# Fitting a nanobody to alkyl hydroperoxide reductase

An exposed protein surface that mixes hydrophobic and polar groups poses a double problem. A binder must cover the nonpolar patches closely while replacing the hydrogen bonds that polar groups lose when water is displaced. Here that surface belongs to an alkyl hydroperoxide reductase from Alteromonadaceae, and the binder is a 125-residue nanobody.

Target sequence: MQNVKVKAGDIFPQIQVATEDGRLISLVDVESQVAKARRTLVIVYRGQHCPICLNYLNELELFTSRFEALDIDVVAVSADNKSQLQQFKVKGLNTSFPILLELQVEDMKRLGLYISEPTSDSETDHLFAEPGLFLVNSSGEMSIVEIANAPFIRPNIEQFVSGMKYVIENNYPIRGTHGY

Starting nanobody: QVQLVESGGGVVQPGRSLRLSCAASGSTSSLYTMGWYRQAPGKQRELVASIIVASGSANYADSVKGRFTISRDNSKNTMYLQMNSLKPEDTAVYYCYALNLFYPDESDSGLSFYWGQGTQVTVSS

Predicted structure:
């Protein structure tokens, strides 16, 4: 199967991930979000071995009240396990939004993410996704998609949240939906 | 490789101001982000403000927005936090941090995220 670009406007796939306390849940609970008329911002990050990811997630926390004002729930996810998340917290991770675990390689492929091998055993012990951002609207559609292959290539958070305010207030349509 | 030295903490009354400084030295040419965390007794360390070194773009926690201003003097490799209208809930140890941009073949995962020793800020009536 060739890798194909994820299509903006497609339904977000059913993806199971682990919580910190070991429960298996849907990465986006579309049924619940439809019922609440809420959006989900999914942040895929590289893992606890990524200091730039640590900084980005803690910076994202600075905007939680602004996301809440737009009815946007934030979740972050990586392929890391519970022990690796604990290491991340020791390094300074401190967020109020959920940090979800055990994103599987098959689900990274379904999202069209770039996937890296560790460069050494000291980097990490598993394949991991490079950065991704998916805004899933209240109908379950991926309305904003950003996929990158470097940890410093990520949306500016102030610009993103300001843009989402414009999109919501003006009922701006999903762009980039032309197939090819 | 990067050393961070904070100064400017102290004891002040509510409504007063303090200015914290953080001087960076060592291998500072690849610093990407600097900023301030704080830790109150019995609480986890939390990000207060950050600044992108190259652009000067700054972000703030909601609890300090409009009262605190982060800035940087590139010529001195020094970052400042101007803290106005201080409140008792601002009482904490304030830590300067810096994030260095380098690639993942480092064997010590802490090398790219640098911390100062901290400076106490106490706001008490």
């Amino acid at each position: 199967m060739q890798n194909v670009k994820v299509k903006a406007g497609d339904i977000f796939p059913q993806i199971q991930v682990a919580t910190e306390d070991g429960r298996l849940i849907s990465l986006v609970d579309v049924e619940s979000q439809v019922a609440k008329a809420r959006r989900t911002l999914v942040i895929v990050y590289r893992g606890q071995h990524c200091p730039i990811c640590l900084n980005y997630l803690n910076e994202l926390e600075l905007f939680t009240s602004r996301f809440e004002a737009l009815d946007i729930d934030v979740v972050a996810v990586s392929a890391d396990n519970k022990s690796q998340l604990q290491q991340f917290k020791v390094k300074g991770l401190n967020t109020s939004f959920p940090i979800l675990l055990e994103l599987q390689v098959e689900d990274m492929k379904r999202l069209g993410l770039y996937i890296s091998e560790p460069t050494s055993d000291s980097e990490t012990d598993h394949l991991f996704a490079e950065p991704g951002l998916f805004l899933v609207n209240s109908s379950g559609e991926m309305s904003i998609v950003e996929i990158a292959n470097a940890p410093f290539i990520r949306p500016n958070i102030e610009q993103f949240v300001s843009g989402m305010k414009y999109v919501i207030e003006n009922n701006y349509p999903i762009r980039g939906t032309h197939g090819y | 490789q990067v050393q961070l030295v904070e100064s400017g903490g102290g004891v002040v009354q509510p409504g007063r101001s303090l200015r914290l400084s953080c001087a960076a030295s060592g291998s500072t040419s690849s610093l990407y982000t600097m900023g301030w965390y704080r830790q109150a007794p019995g609480k986890q360390r939390e990000l207060v403000a950050s600044i992108i070194v190259a652009s000067g773009s700054a972000n703030y926690a909601d609890s300090v927005k409009g009262r605190f201003t982060i800035s940087r003097d590139n010529s001195k490799n020094t970052m400042y936090l101007q803290m106005n209208s201080l409140k008792p809930e601002d009482t904490a140890v304030y830590y300067c941090y810096a994030l260095n941009l380098f690639y993942p073949d480092e064997s010590d995962s802490g090398l790219s995220f640098y911390w100062g020793q901290g400076t106490q800020v106490t706001v008490s009536s």

All structures and binding effects here are model predictions, and experiments might show something different. Residues are numbered sequentially along each chain, without an antibody numbering scheme. Every mutation is in the binder, and each design is compared with its parent, the best design so far.

## 1. D105E

For binding to the target, D105E is predicted to be detrimental. The mutation keeps a negative charge in CDR3 and extends it by one methylene. Neither parent nor mutant can be placed reliably on the target, so contacts cannot explain the loss. D105 stays.

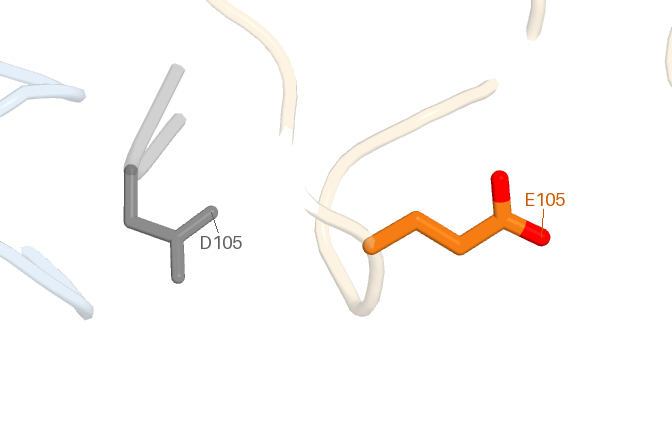
D105E, with the old binder laid onto the new pose and no target residue near enough to draw; close-ups show the old side chain in gray, the new in orange and target residues in blue. Throughout, dashed lines are the polar contacts of just the one model drawn; a bond that most other predictions lack is treated as absent in the text.

## 2. N59S

The N59S mutant is expected to bind less avidly than the parent. Serine shortens this CDR2 side chain and removes its amide. Lost hydrogen-bonding reach is a possible cause, but the binding geometry is uncertain for both designs. Asparagine is retained.

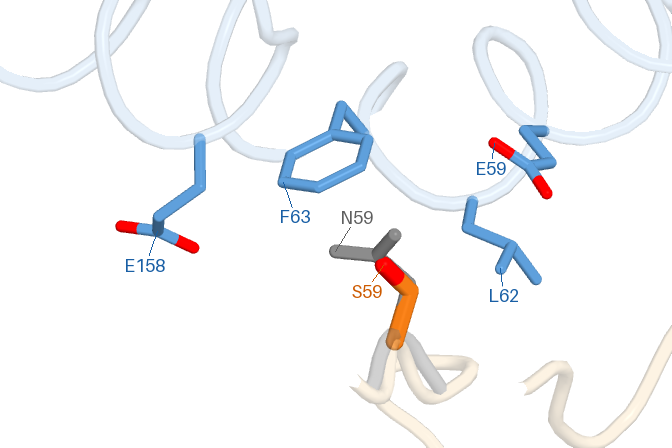
N59S with target residues E59, L62, F63 and E158.

## 3. S112I

In the S112I variant, the modelled association is weaker than in the parent. A small hydroxyl side chain in CDR3 becomes a branched hydrocarbon. Without a dependable pose for either, added bulk cannot be distinguished from lost polarity. The mutation is dropped.

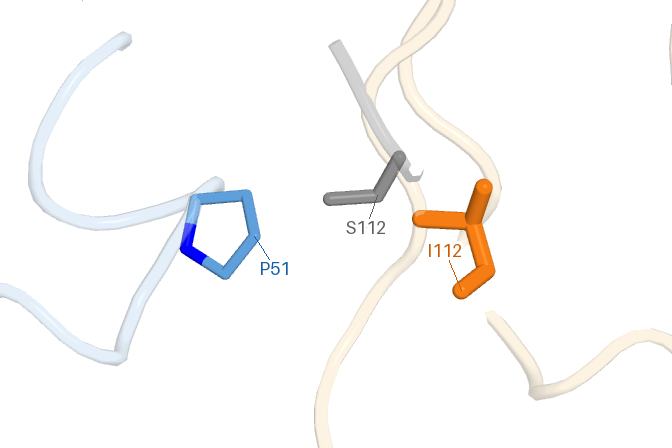
S112I with target residue P51.

## 4. S107T

The sequence containing S107T is computed to bind more loosely. Threonine preserves the hydroxyl and adds a methyl group, which could restrict the CDR3 backbone, although there are no trustworthy contacts to compare. The starting design remains the parent.

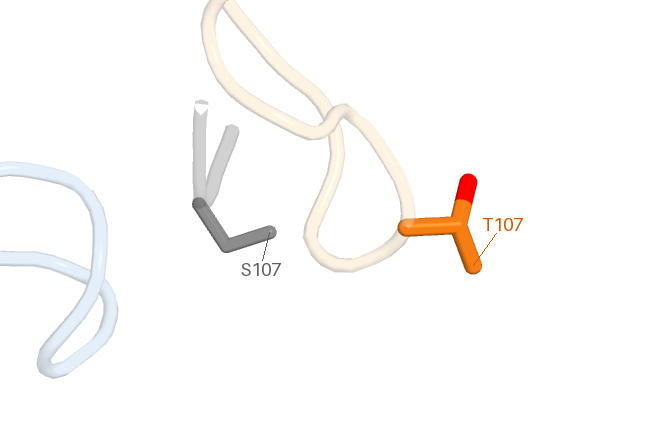
S107T, with the old binder laid onto the new pose and no target residue within drawing distance.

## 5. L99I

With L99I, binding is expected to decrease relative to the parent. The two residues are isomers, but isoleucine branches nearer the backbone. This CDR3 position may therefore be sensitive to shape, though both poses are unresolved. Leucine stays.

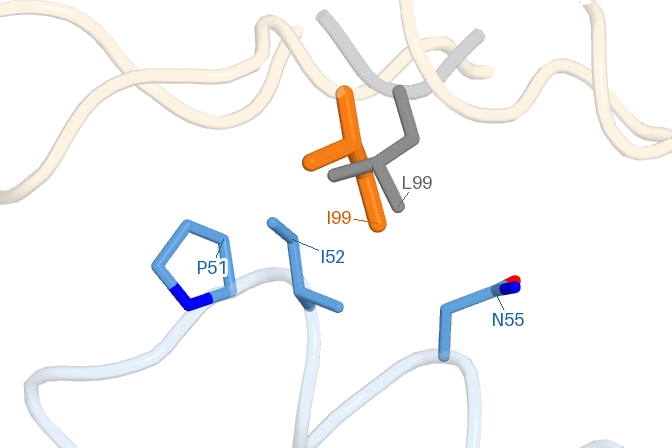
L99I with target residues P51, I52 and N55.

## 6. T33H

Modelled with the target, the T33H variant seems about equal to the parent as a binder. Unlike the parent, it takes a defined pose, in which H33 of CDR1 lies against target N55 and hydrogen-bonds to target N55 and E59. These bonds may only repay the cost of stripping water from the polar groups. The mutation is not carried forward.

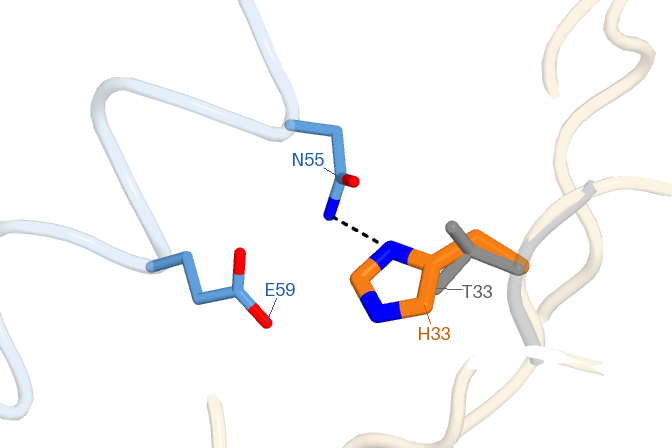
T33H with target residues N55 and E59.

## 7. L99Y and S109W

As far as predicted binding goes, L99Y and S109W together are detrimental. Two large aromatics enter CDR3, and the binder's placement remains as uncertain as the parent's. The loss cannot be assigned to either mutation, and both are discarded.

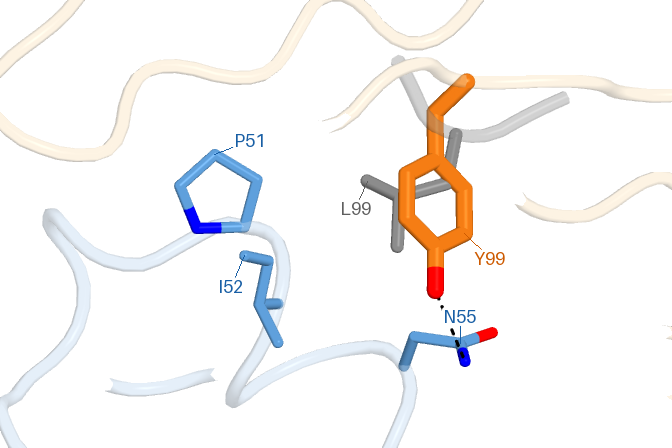
L99Y with target residues P51, I52 and N55.

## 8. S50M and L99F

The mutant carrying S50M and L99F is predicted to bind far more avidly than the parent. A defined complex replaces an uncertain one. M50 in CDR2 rests against target E59, while F99 in CDR3 covers target P51, I52 and N55.

Proline and isoleucine are natural partners for a hydrophobic ring, and flexible methionine can lie along the methylenes of a glutamate. This comparison alone cannot divide the credit between the mutations. The double mutant becomes the parent.

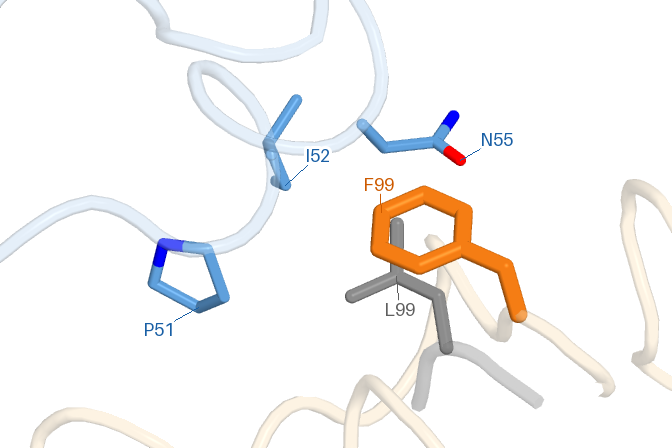
L99F with target residues P51, I52 and N55.

## 9. L111F

In the L111F variant, computed binding is far weaker than in the parent. L111 in CDR3 has no persistent contact with the target, yet phenylalanine here leaves the pose undefined. No lost contact of the leucine explains this, though the ring might disturb the loop's shape. L111 is kept.

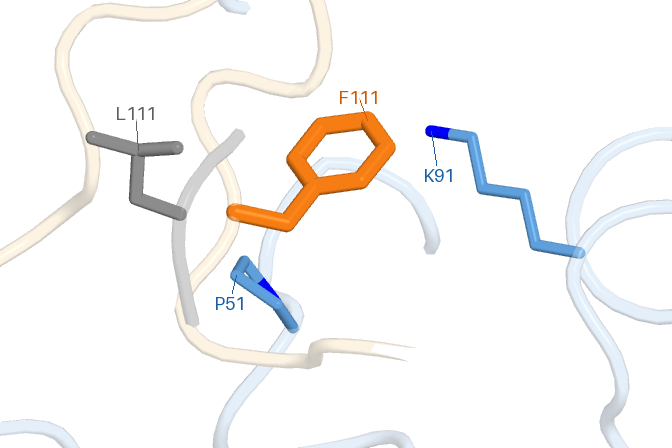
L111F laid onto the parent's pose, with target residues P51 and K91.

## 10. N59D

The sequence containing N59D is predicted to bind much more loosely. In the parent, binder N59 sits against target L62 and F63, whereas the mutant has no reliable placement. Aspartate is nearly the same size, so its charge is the likely difficulty beside hydrophobic residues and nearby glutamates. Together with N59S, this suggests a preference for the neutral amide, which is retained.

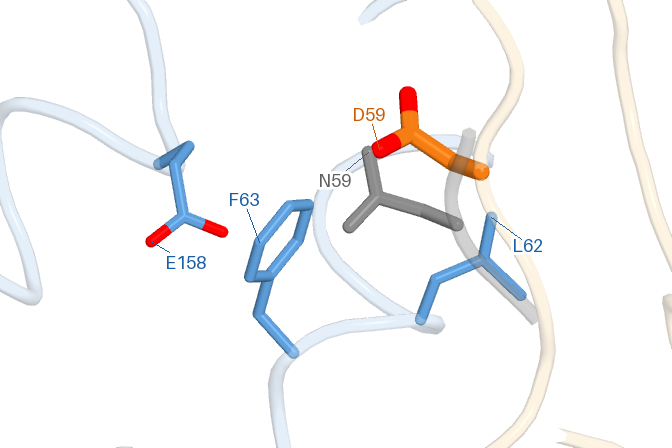
N59D with target residues L62, F63 and E158.

## 11. F113L

With F113L, binding is expected to fall sharply. The parent's CDR3 ring spans target P51, L54 and N55, and with leucine the complex is no longer well defined. Hydrophobicity alone appears insufficient, perhaps because this patch needs a broad, flat partner. The parent is unchanged.

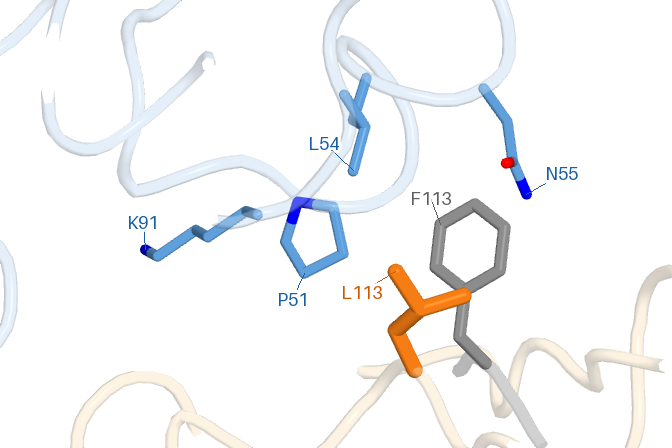
F113L with target residues P51, L54, N55 and K91.

## 12. F113Y

Modelled in the complex, the F113Y variant appears to be a weaker binder. Tyrosine still meets target L54 and N55 and adds hydrogen bonds to the backbone and side chain of N55, but contact with target P51 disappears.

The loss is milder than with leucine, consistent with a preference for a ring. The new bonds apparently do not compensate for leaving the proline and desolvating a hydroxyl. F113 stays.

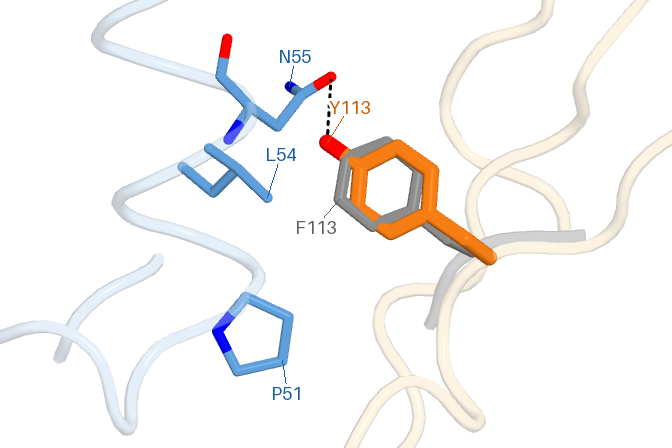
F113Y with target residues P51, L54 and N55.

## 13. D108E

For target binding, D108E is predicted to be strongly detrimental. D108 in CDR3 only grazes target H49 and K91, yet lengthening it leaves the binder without a settled pose. Such faint contacts do not explain so large an effect, and the aspartate may instead support the loop's conformation. It is retained.

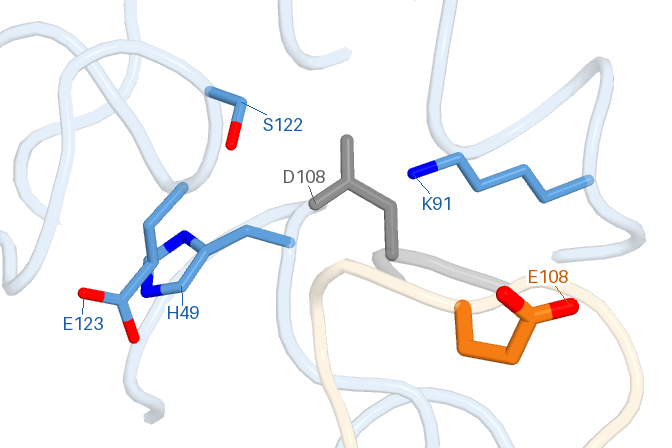
D108E laid onto the parent's pose, with target residues H49, K91, S122 and E123.

## 14. F99L

The F99L mutant is expected to bind more avidly than the parent. Leucine meets the same target residues as phenylalanine: P51, I52 and N55. Elsewhere, hydrogen bonds appear from binder N59 to target E59 and from binder Y97 to target N55, so the smaller side chain may let the surfaces settle together better.

This design becomes the parent. Because it restores the original leucine, it differs from the start only by S50M, which identifies methionine as the source of the predicted gain in design 8.

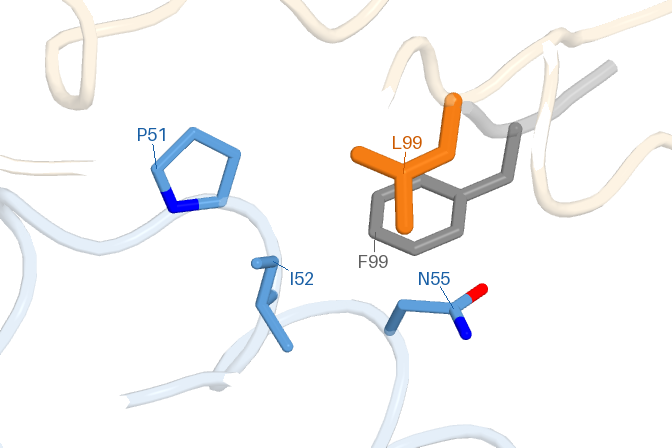
F99L with target residues P51, I52 and N55.

## 15. S109F and G110Y

In the variant with S109F and G110Y, the modelled association is far weaker than in the parent. Binder S109 originally brushes target H49, P51 and K91, while G110 makes no lasting contact. With both aromatics, the pose becomes uncertain. Crowding or the loss of glycine's backbone freedom could be responsible, but the mutations cannot be judged separately. Neither is kept.

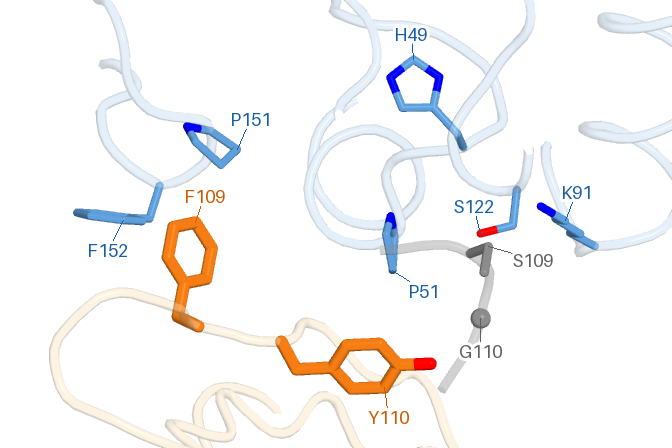
S109F and G110Y laid onto the parent's pose, with target residues H49, P51, K91, S122, P151 and F152.

## 16. I52Y

The sequence containing I52Y is computed to bind far more tightly. Binder I52 in CDR2 has no sustained contact with the target, whereas tyrosine both lies against target E59 and hydrogen-bonds to it. Binder T33 also gains a hydrogen bond to target N55.

Tyrosine plausibly suits both parts of a glutamate, offering a ring to its methylenes and a hydroxyl to its carboxylate. The mutation is kept.

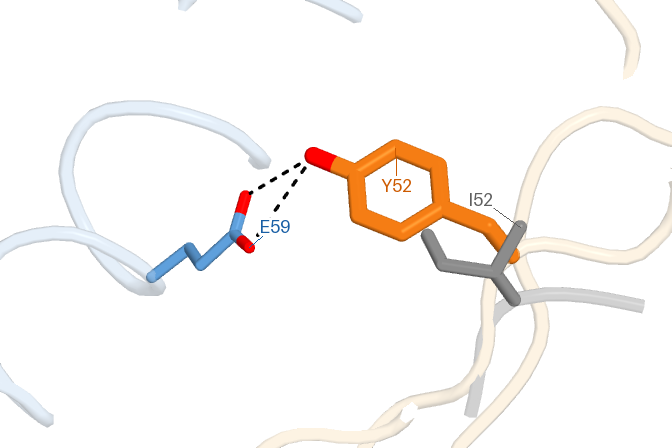
I52Y with target residue E59.

## What this target asks of a binder

The best design overall is design 16, which carries S50M and I52Y. It is predicted to bind far better than the start, through a confidently modelled interface.

Final nanobody: QVQLVESGGGVVQPGRSLRLSCAASGSTSSLYTMGWYRQAPGKQRELVAMIYVASGSANYADSVKGRFTISRDNSKNTMYLQMNSLKPEDTAVYYCYALNLFYPDESDSGLSFYWGQGTQVTVSS

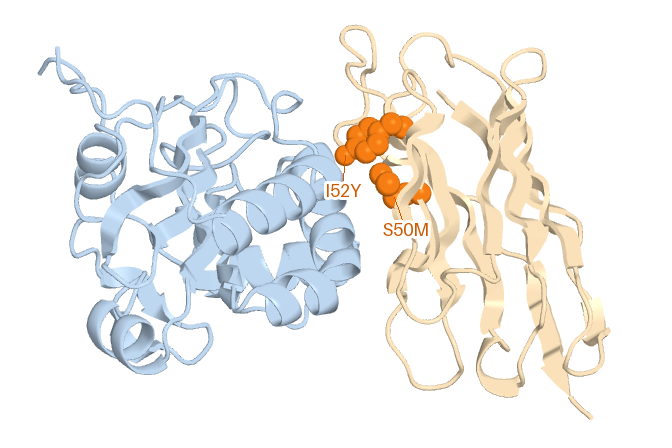
The final complex, with the target in pale blue, the binder in pale orange and the side chains changed by S50M and I52Y as orange spheres.

The predictions favor a binder that surrounds N55 and E59 on the target's helical surface. Target E59 is served by CDR2, with a long nonpolar methionine at binder position 50, an aromatic hydrogen-bond donor at 52 and a neutral amide at 59. Target N55 forms hydrogen bonds with the hydroxyl-bearing binder residues T33 and Y97. The adjoining target patch of P51, I52 and L54 favors leucine at binder position 99 and phenylalanine at 113.

Other modelled contacts, untested by mutation, extend this core. Binder Y32 and L101 meet target F152, while the framework contributes Y37 and L47 around target N58 and L62, and Q44 and R45 at target N94.

The predictions disfavor shortening or negatively charging binder position 59, replacing leucine with isoleucine or phenylalanine at 99, and removing or hydroxylating the ring at 113. They also favor leaving CDR3 positions 105 to 112 alone, since every design altered there loses predicted affinity, even though much of that stretch has little contact with the target.